# Nanobody substitutions at a minimal CRISPR polymerase domain

The target is a minimal CRISPR polymerase domain-containing protein from Streptosporangiaceae, possibly a single domain of it.

Target sequence: MAQLSHSAQVIYAYFDGDDVGPQLELRLLDNEIEEARTYSLSVSKALNRVREMLEAAGVSDVIACGGDDLIVSWPRGSISLKTINEIAADFHRLSGRTMSVGIGRSPREAAENLHRAKLMGKNQVVLPVEAAE

Starting nanobody (VHH): QVQLQESGGGLVQAGGSLRLSCAASGSTFRIAAMGWYRQAPGKLRELVAAISNDGDTIYADSVKGRFTISRDNAKNTVYLQMNSLKAEDTAVYYCNAIARINRIGINYWGQGTQVTVSS

In silico complex, binder last:
């Protein structure tokens, strides 16, 4: 009786821009409308870049794409930690904000790991086990 | 490699209390957060409580006000004080630790300790 299936496992990832909403709010509270507009466009560009890089790297499904977050899945092994870090670096370069990323073997586990990344000070990737592919 | 050793589980009557402990050991490393998850038969493992090395905490809604997480950073040990226990708290409780290397958090898990709450 098999304990584990060797069928291709799906990896889920939540990419979430750090403090994107609060940074827009600060500009609006200071009546900096043009700066708010420019910032908002930069975040949109950055998120589009993230999606493009994920699609090029082998994402199999884009489950949700919000204004500053992206929930995706891919076959285990298709996307490396190096690629995930490069994606976060490009988001930072384009938007000025860091990203937190939760990785899981289910959407629930990915969300839990995103919350852990936020607990630990943001700007990091949290994996479900010692190593995830 | 991090090793986690849980203790303090057991059988307790509803309304009672237990205190779980978990010590992290192994190679030299920096633990960024520790916490507790639980899994009842046929259910998914779920967060109970977690605490960062800076003292920030999160709790599942179902345990807020009854459970308290704390830690001793000098011993790399986390504690879960579980008060006002209910039958629904029956589960295997797993210690979790996250070691951080640069921007990468890596989860480590203990083998689990059984908590059984009888009516």
């Amino acid at each position: 009786m098999a304990q584990l299936s060797h069928s291709a496992q799906v990896i889920y990832a939540y990419f979430d821009g750090d403090d994107v909403g609060p940074q827009l709010e600060l500009r609006l509270l200071d009546n900096e409308i043009e700066e708010a507009r420019t910032y908002s466009l930069s975040v949109s560009k950055a998120l589009n870049r993230v999606r493009e890089m994920l699609e090029a790297a082998g994402v199999s499904d884009v489950i949700a794409c919000g204004g500053d977050d992206l929930i995706v899945s891919w076959p285990r092994g298709s996307i490396s930690l190096k690629t995930i870090n490069e994606i976060a670096a490009d988001f930072h370069r384009l938007s000025g904000r860091t990203m937190s990323v939760g990785i899981g073997r289910s959407p629930r586990e990915a969300a839990e790991n995103l919350h852990r990344a936020k607990l630990m000070g943001k700007n990091q990737v949290v994996l479900p086990v010692e190593a995830a592919e | 490699q991090v090793q986690l050793q849980e203790s303090g589980g057991g059988l307790v009557q509803a309304g009672g209390s237990l205190r779980l402990s978990c010590a992290a050991s192994g190679s030299t490393f920096r633990i960024a957060a520790m916490g507790w998850y639980r899994q009842a038969p046929g259910k998914l493992r779920e967060l109970v409580a977690a605490i960062s090395n800076d003292g920030d905490t999160i709790y599942a809604d179902s345990v807020k006000g009854r459970f308290t997480i704390s830690r001793d950073n000098a011993k790399n040990t986390v504690y879960l004080q579980m008060n006002s226990l209910k039958a629904e708290d029956t589960a295997v409780y797993y210690c979790n630790a996250i070691a951080r290397i640069n921007r990468i958090g890596i989860n480590y898990w203990g083998q689990g300790t059984q908590v059984t709450v009888s009516s």

Numbering is sequential along each chain, with no antibody scheme. The site centres on a target helix bearing N113, H115, R116, L119 and M120, and the following strand, Q124 to L127. The binder's CDR3 pairs with that strand through the backbones of R103 and G105. On the helix, binder A32, A33 and I98 meet M120, binder S52 and I58 meet L119, and binder Y37 and N107 hydrogen-bond to R116.

All structures and binding effects here, however plausible, are computed rather than measured. Each trial modifies the current lead, initially the starting nanobody, and is compared with it.

## Trial 1: A33L

Binder A33, in CDR1, rests against target M120. With leucine there, predicted binding is much stronger, and the variant becomes the current lead. L33 reaches target R116 as well as M120, probably filling space along the helix that a methyl group leaves empty. Elsewhere, binder R45 gains a backbone hydrogen bond to target R108, while binder S52 loses its packing against L119.

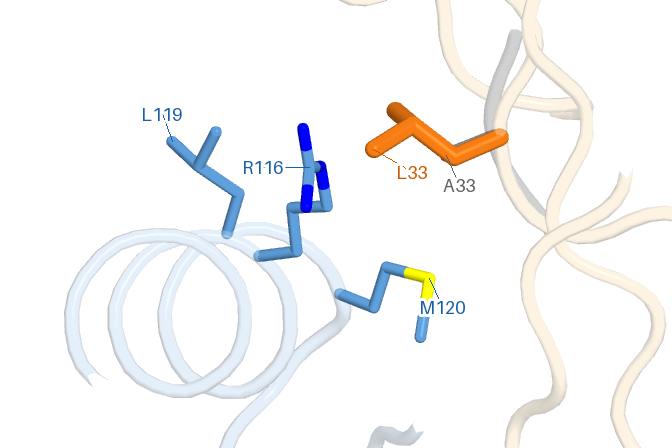
A33L beside target R116, L119 and M120, with the old side chain gray, the new one orange and target residues blue. The close-ups each come from a single predicted structure, whose polar contacts are dashed; the text goes by what most predictions agree on, which may be fewer bonds.

## Trial 2: R30S, I58Y and I104L

Binder R30 in CDR1 has no lasting contact, I58 in CDR2 touches target L119, and I104 in CDR3 touches target L81 and V125. The combination is predicted to bind more tightly and is carried forward. Y58 spans target H115 and L119, L104 meets target L81 and L127, and S30 remains unengaged. The aromatic ring may cover the helix better, but no single substitution can take the credit.

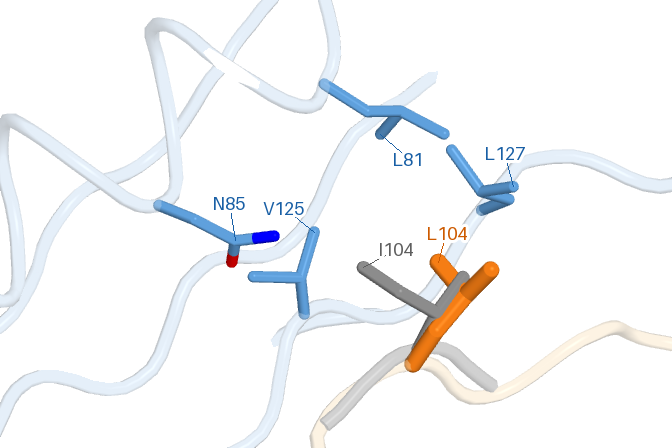
I104L with target L81, N85, V125 and L127.

## Trial 3: R103V

Binder R103, in CDR3, hydrogen-bonds to target N85, N123 and the M99 backbone, besides pairing with target V125. Valine is expected to reduce affinity, so arginine stays. Only the backbone pairing survives, which suggests that the long polar side chain adds something a short hydrocarbon cannot.

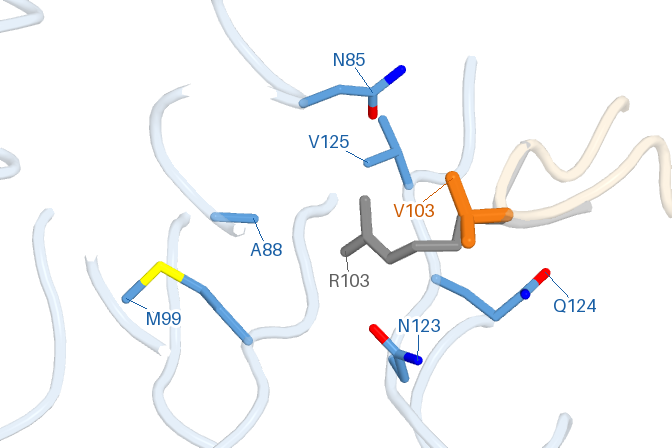
R103V among target N85, M99, N123 and V125.

## Trial 4: A32Q, D56G and I106V

Binder A32 in CDR1 lies against target M120, D56 in CDR2 has no regular partner, and I106 in CDR3 grazes target L127. Predicted binding is weaker, and the set is dropped. Q32 still meets M120, G56 stays unengaged and V106 remains peripheral. Binder R100 trades its packing against M120 for target Q124, so glutamine may be crowding it, though the three effects are not separated.

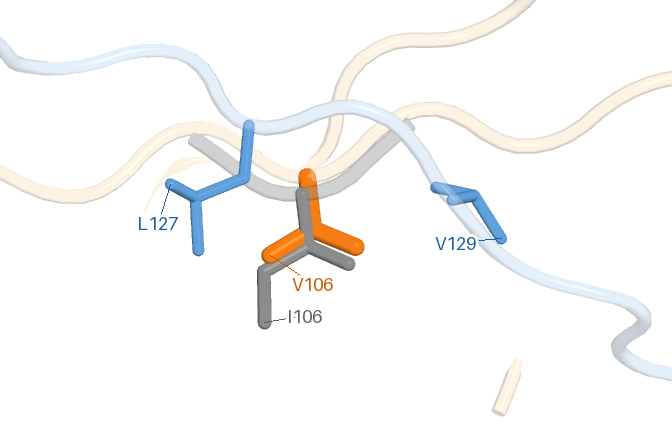
I106V near target L127 and V129.

## Trial 5: A32Q

Here only binder A32, next to target M120, changes. This variant is expected to be a much weaker binder and is not kept. Q32 only brushes M120, and binder R100 loses both its packing there and its hydrogen bond to the M120 backbone, turning toward target N123 and Q124. Two long side chains seem to compete for one spot.

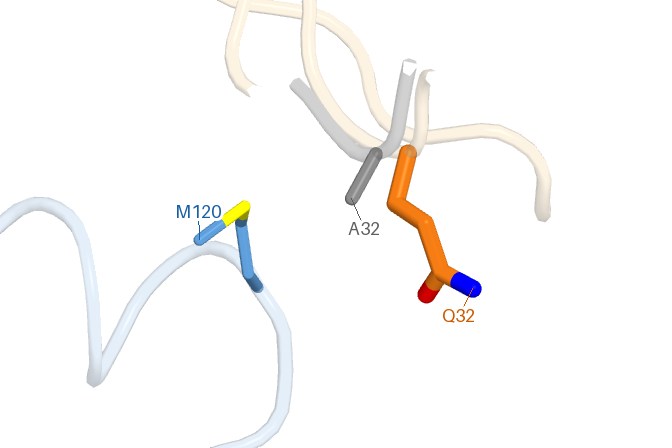
A32Q beside target M120.

## Trial 6: A50I, S52N and N107Q

Binder A50 and S52, in CDR2, skim target L119. N107, in CDR3, lies against target R116 and hydrogen-bonds to N113 and the L127 backbone. The variant is predicted to bind more weakly, leaving the current lead in place.

I50 now presses on L119, N52 bonds to its backbone, and Q107 keeps the old hydrogen bonds while adding one to R116. These gains do not explain the result. Losses elsewhere, including a salt bridge from binder R45 to target E112, may contribute.

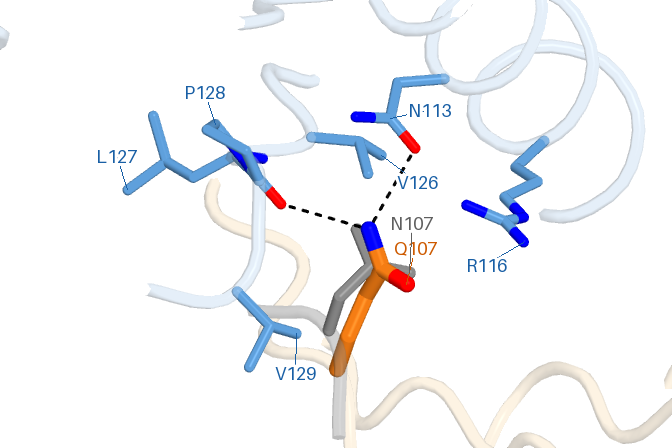
N107Q with target N113, R116, V126, L127 and V129.

## Trial 7: A32Q, S52N and R100S

Binder A32 and CDR3 residue R100 both contact target M120, with R100 also bonding to its backbone, while binder S52 skims L119. Together the substitutions are expected to enhance affinity, and all three enter the current lead.

Q32 sits against M120, N52 hydrogen-bonds to the L119 backbone, and S100 hydrogen-bonds to target Q124. A32Q was strongly unfavorable alone, so context matters. Plausibly the small serine leaves room for glutamine, although the new bond from N52 could also account for the gain.

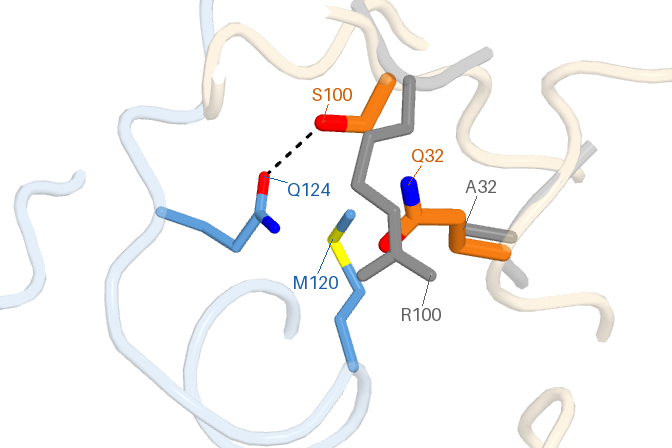
R100S and A32Q with target M120 and Q124.

## Trial 8: A50Y

Binder A50 makes only glancing contact with target L119. Predicted binding is weaker with tyrosine, and alanine is retained. Y50 contacts target L119 and R116 and hydrogen-bonds to the latter, so the contacts alone do not explain the decline. A bulky residue here may strain the fit, which would also agree with the set containing A50I.

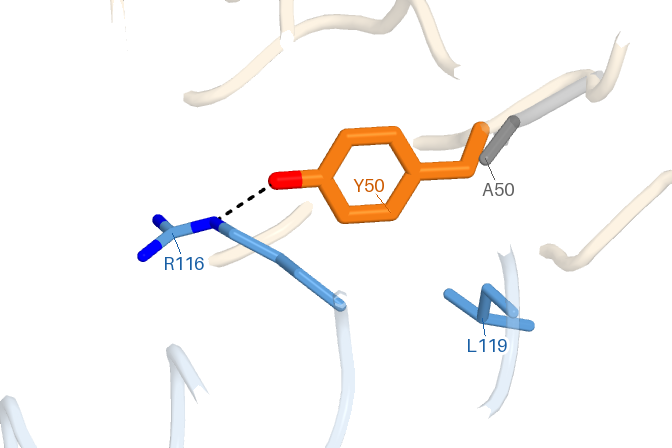
A50Y beside target R116 and L119.

## Trial 9: L33A, Y58L and L104I

Binder L33 touches target R116, L119 and M120; binder Y58 covers H115 and L119; and binder L104 meets L81, V125 and L127. The variant is predicted to bind much more weakly and is discarded. A33 keeps only L119, L58 has no persistent contact, and I104 lacks V125. Thinner hydrophobic coverage is the likely cause, consistent with the effect of A33L alone.

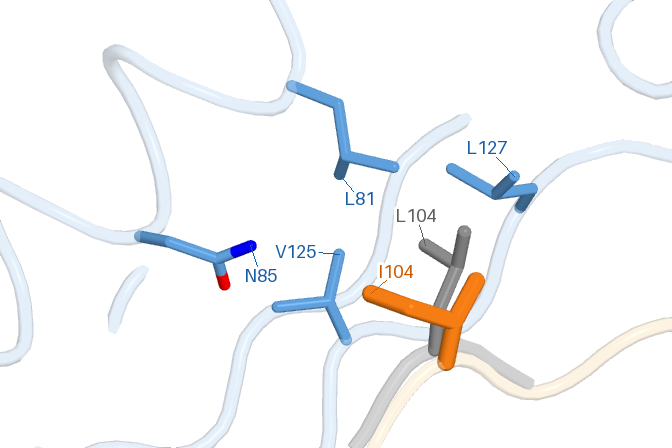
L104I with target L81, N85, V125 and L127.

## Trial 10: N96Y

Binder N96, at the base of CDR3, just reaches target R116. The substitution is expected to reduce affinity and is not adopted. Y96 only brushes target R116 and L119, while binder Q32 loses its packing against M120. The ring may disturb its neighbours without forming a useful contact itself.

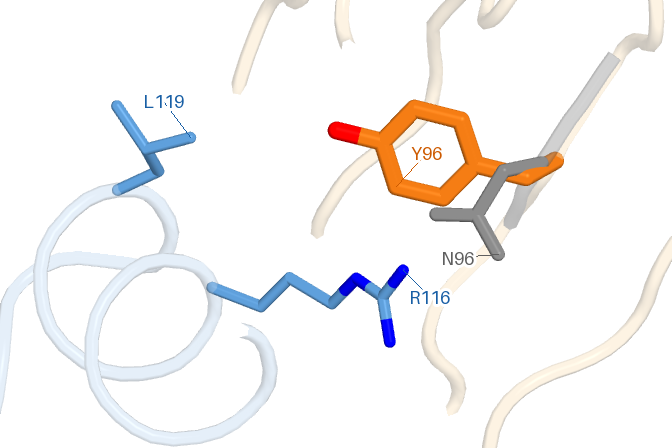
N96Y near target R116 and L119.

## Trial 11: L33V, S100R and N107Q

Binder L33 spans target R116, L119 and M120, binder S100 bonds to Q124, and binder N107 links N113 with the L127 backbone. Predicted binding is much weaker, so the current lead stands. The modelled complex has no reliable arrangement from which to read new contacts. Shortening residue 33 and restoring arginine alongside Q32 are suspects only on the evidence of earlier trials.

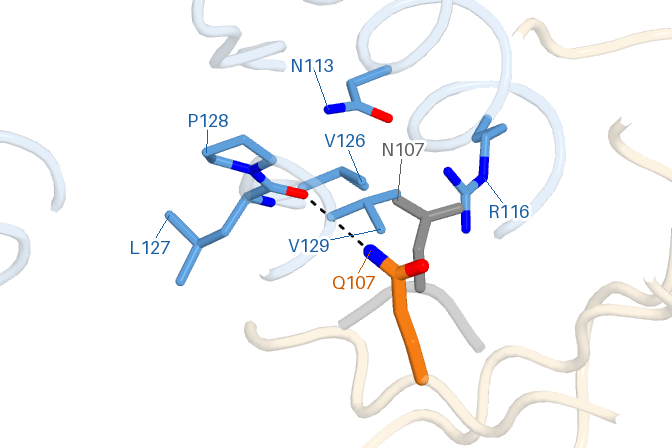
N107Q with target N113, R116, L127 and V129.

## Trial 12: D54G, S100R and N107Q

Binder D54, in CDR2, has no consistent partner. S100 bonds to target Q124, and N107 to target N113 and the L127 backbone. This variant is expected to be a much weaker binder and is set aside.

G54 stays unengaged, and Q107 preserves both hydrogen bonds. R100 returns to target M120 as binder Q32 loses that contact, again suggesting competition, though the other substitutions may share the cost.

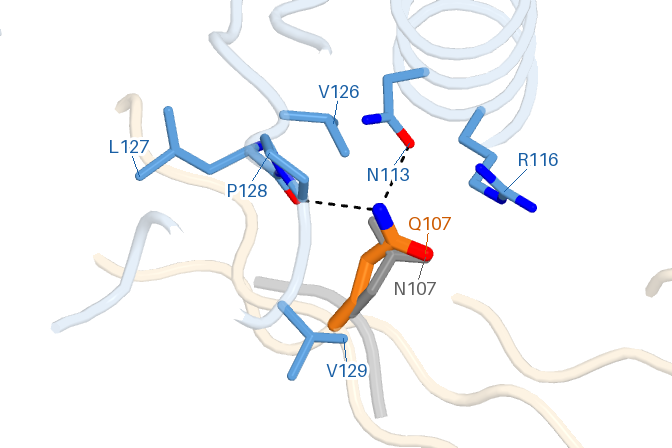
N107Q among target N113, R116, V126 and L127.

## Trial 13: Y58R, I98T and N107D

Binder Y58 covers target H115 and L119, I98 in CDR3 rests on target R116 and M120, and N107 bridges the target's helix and strand. The set is expected to reduce affinity sharply and is rejected.

R58 bonds to H115 but leaves L119, and T98 exchanges packing against R116 for a hydrogen bond. D107 forms a salt bridge with R116 but loses target N113 and L127; unlike asparagine, its side chain cannot donate a hydrogen bond. Binder framework contacts with R108 and R116 also fall away. The new polar interactions apparently do not repay these losses.

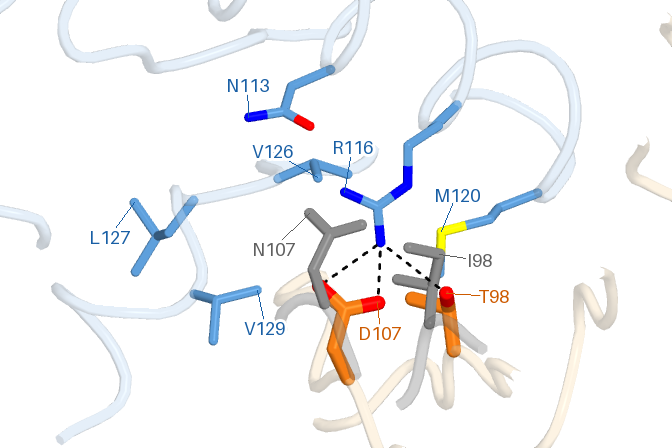
N107D and I98T with target N113, R116, M120 and L127.

## Trial 14: Q32Y, R103N and N107D

Binder Q32 touches target M120, binder R103 engages N123 and V125, and binder N107 bonds to N113 and L127. The result is predicted to bind much more weakly, and the current lead is unchanged.

The nanobody shifts position: Y32 lands on target L81 and L127, N103 moves to target I11 and W74, and D107 pairs with target E130 and A132. Changing two CDR3 anchors together may release the original arrangement, and the bulky tyrosine may add to that.

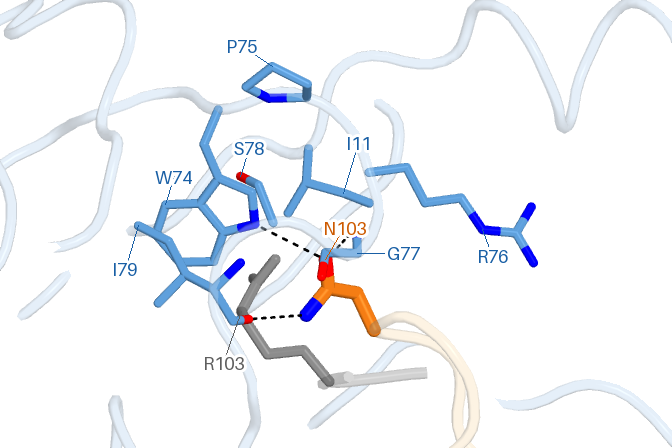
R103N with target I11, W74, G77 and I79, with the old binder laid onto the new pose.

## Trial 15: L104F, G105S and N107M

In CDR3, L104 meets target L81, V125 and L127, G105 pairs with the V125 and L127 backbones, and N107 bonds to target N113 and L127. Predicted binding is much weaker, and none of the substitutions is kept.

F104 adds target N85, and S105 still bonds to the strand while touching target V126. M107 loses both hydrogen bonds, and binder L33 slips off R116. Removing the amide is a plausible cause, as is crowding at position 105.

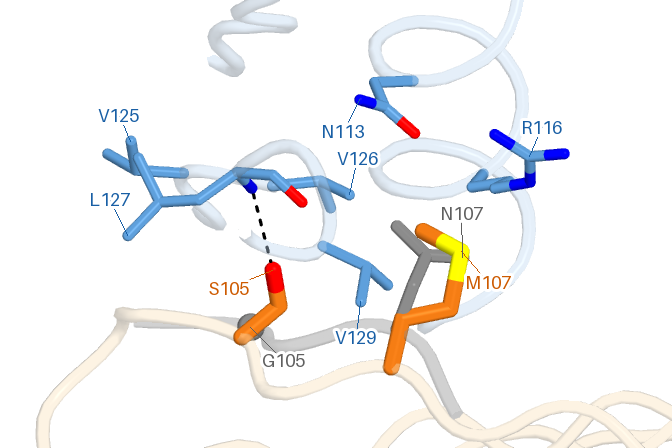
N107M and G105S with target N113, R116, V125, V126 and L127.

## Trial 16: G105V

Binder G105 holds target V125 and L127 through backbone hydrogen bonds alone. With valine, the nanobody is expected to be a much weaker binder, so glycine remains. No dependable binding geometry emerges. The likely explanation is that a branched side chain cannot fit so close to the strand, or cannot adopt the backbone shape that glycine allows.

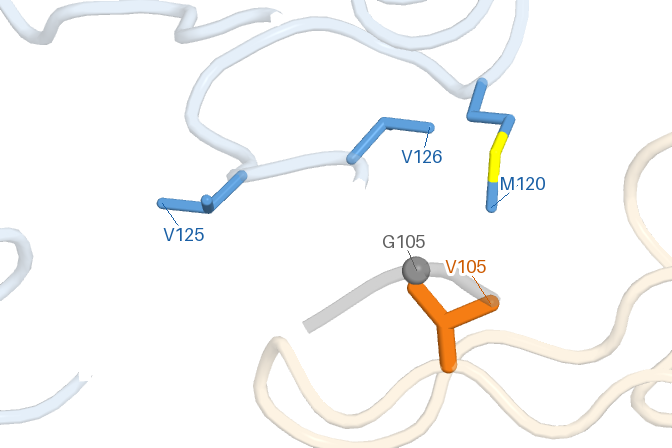
G105V with target M120, V125 and V126.

## Trial 17: Q32T, R103F and L104M

Binder Q32 contacts target M120, binder R103 hydrogen-bonds to N123, and binder L104 meets L81, V125 and L127. The variant is predicted to bind more weakly and is not carried forward. T32 scarcely reaches M120, F103 keeps the backbone pairing but loses the bond to N123, and M104 gives up L127. Several modest losses probably add up.

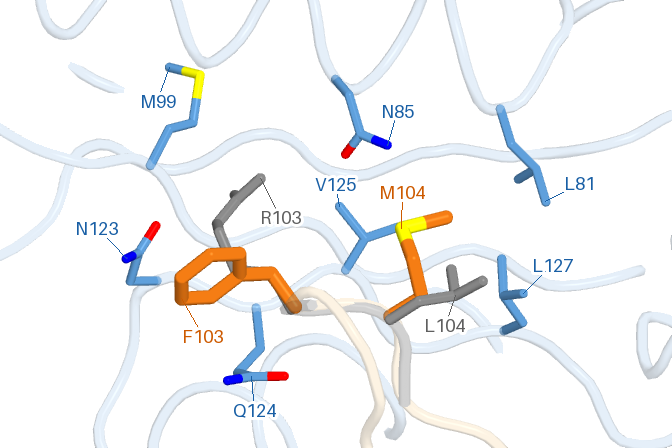
L104M and R103F with target L81, N123, V125 and L127.

## The design with R30S, A32Q, A33L, S52N, I58Y, R100S and I104L

The best design overall comes from trial 7 and includes the substitutions of trials 1 and 2. It is predicted to bind much more tightly than the starting nanobody, with a confidently modelled interface.

Final sequence: QVQLQESGGGLVQAGGSLRLSCAASGSTFSIQLMGWYRQAPGKLRELVAAINNDGDTYYADSVKGRFTISRDNAKNTVYLQMNSLKAEDTAVYYCNAIASINRLGINYWGQGTQVTVSS

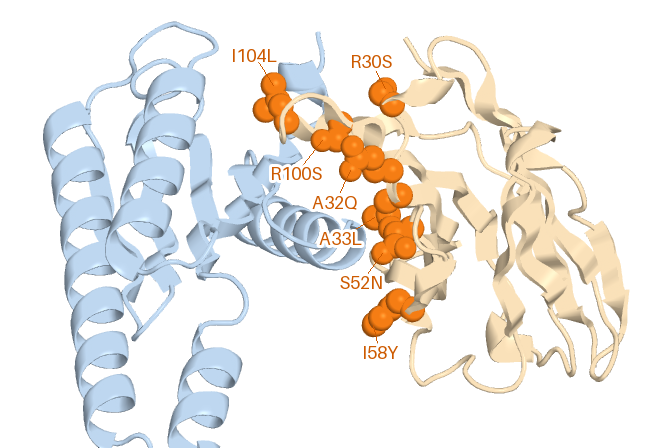
The whole final complex, with the target pale blue, the binder pale orange and side chains that differ from the start as orange spheres.

## What this target wants from a binder

On the target helix, the predictions favor nonpolar coverage of H115, R116, L119 and M120. Leucine at binder position 33 has the clearest support, accompanied by binder Y58 and I98. Hydrogen bonds from binder Y37 to R116 and from binder N52 to the L119 backbone border this patch.

Along the target strand, the predictions favor backbone pairing with V125 and L127. In the binder, that goes with glycine at 105 and a long polar arginine at 103, both supported by single substitutions. Combined substitutions also point to hydrophobic leucine at 104 and the short amide of asparagine at 107, which links helix and strand.

The predictions disfavor valine at binder positions 103 and 105, tyrosine at 50 and 96, and Q32 together with R100; glutamine at 32 is favored only in the company of S100 and N52. Every set that replaces binder N107 has weaker predicted binding. An added hydrogen bond or salt bridge is no assurance of a predicted gain, especially when it displaces helix packing or strand contacts.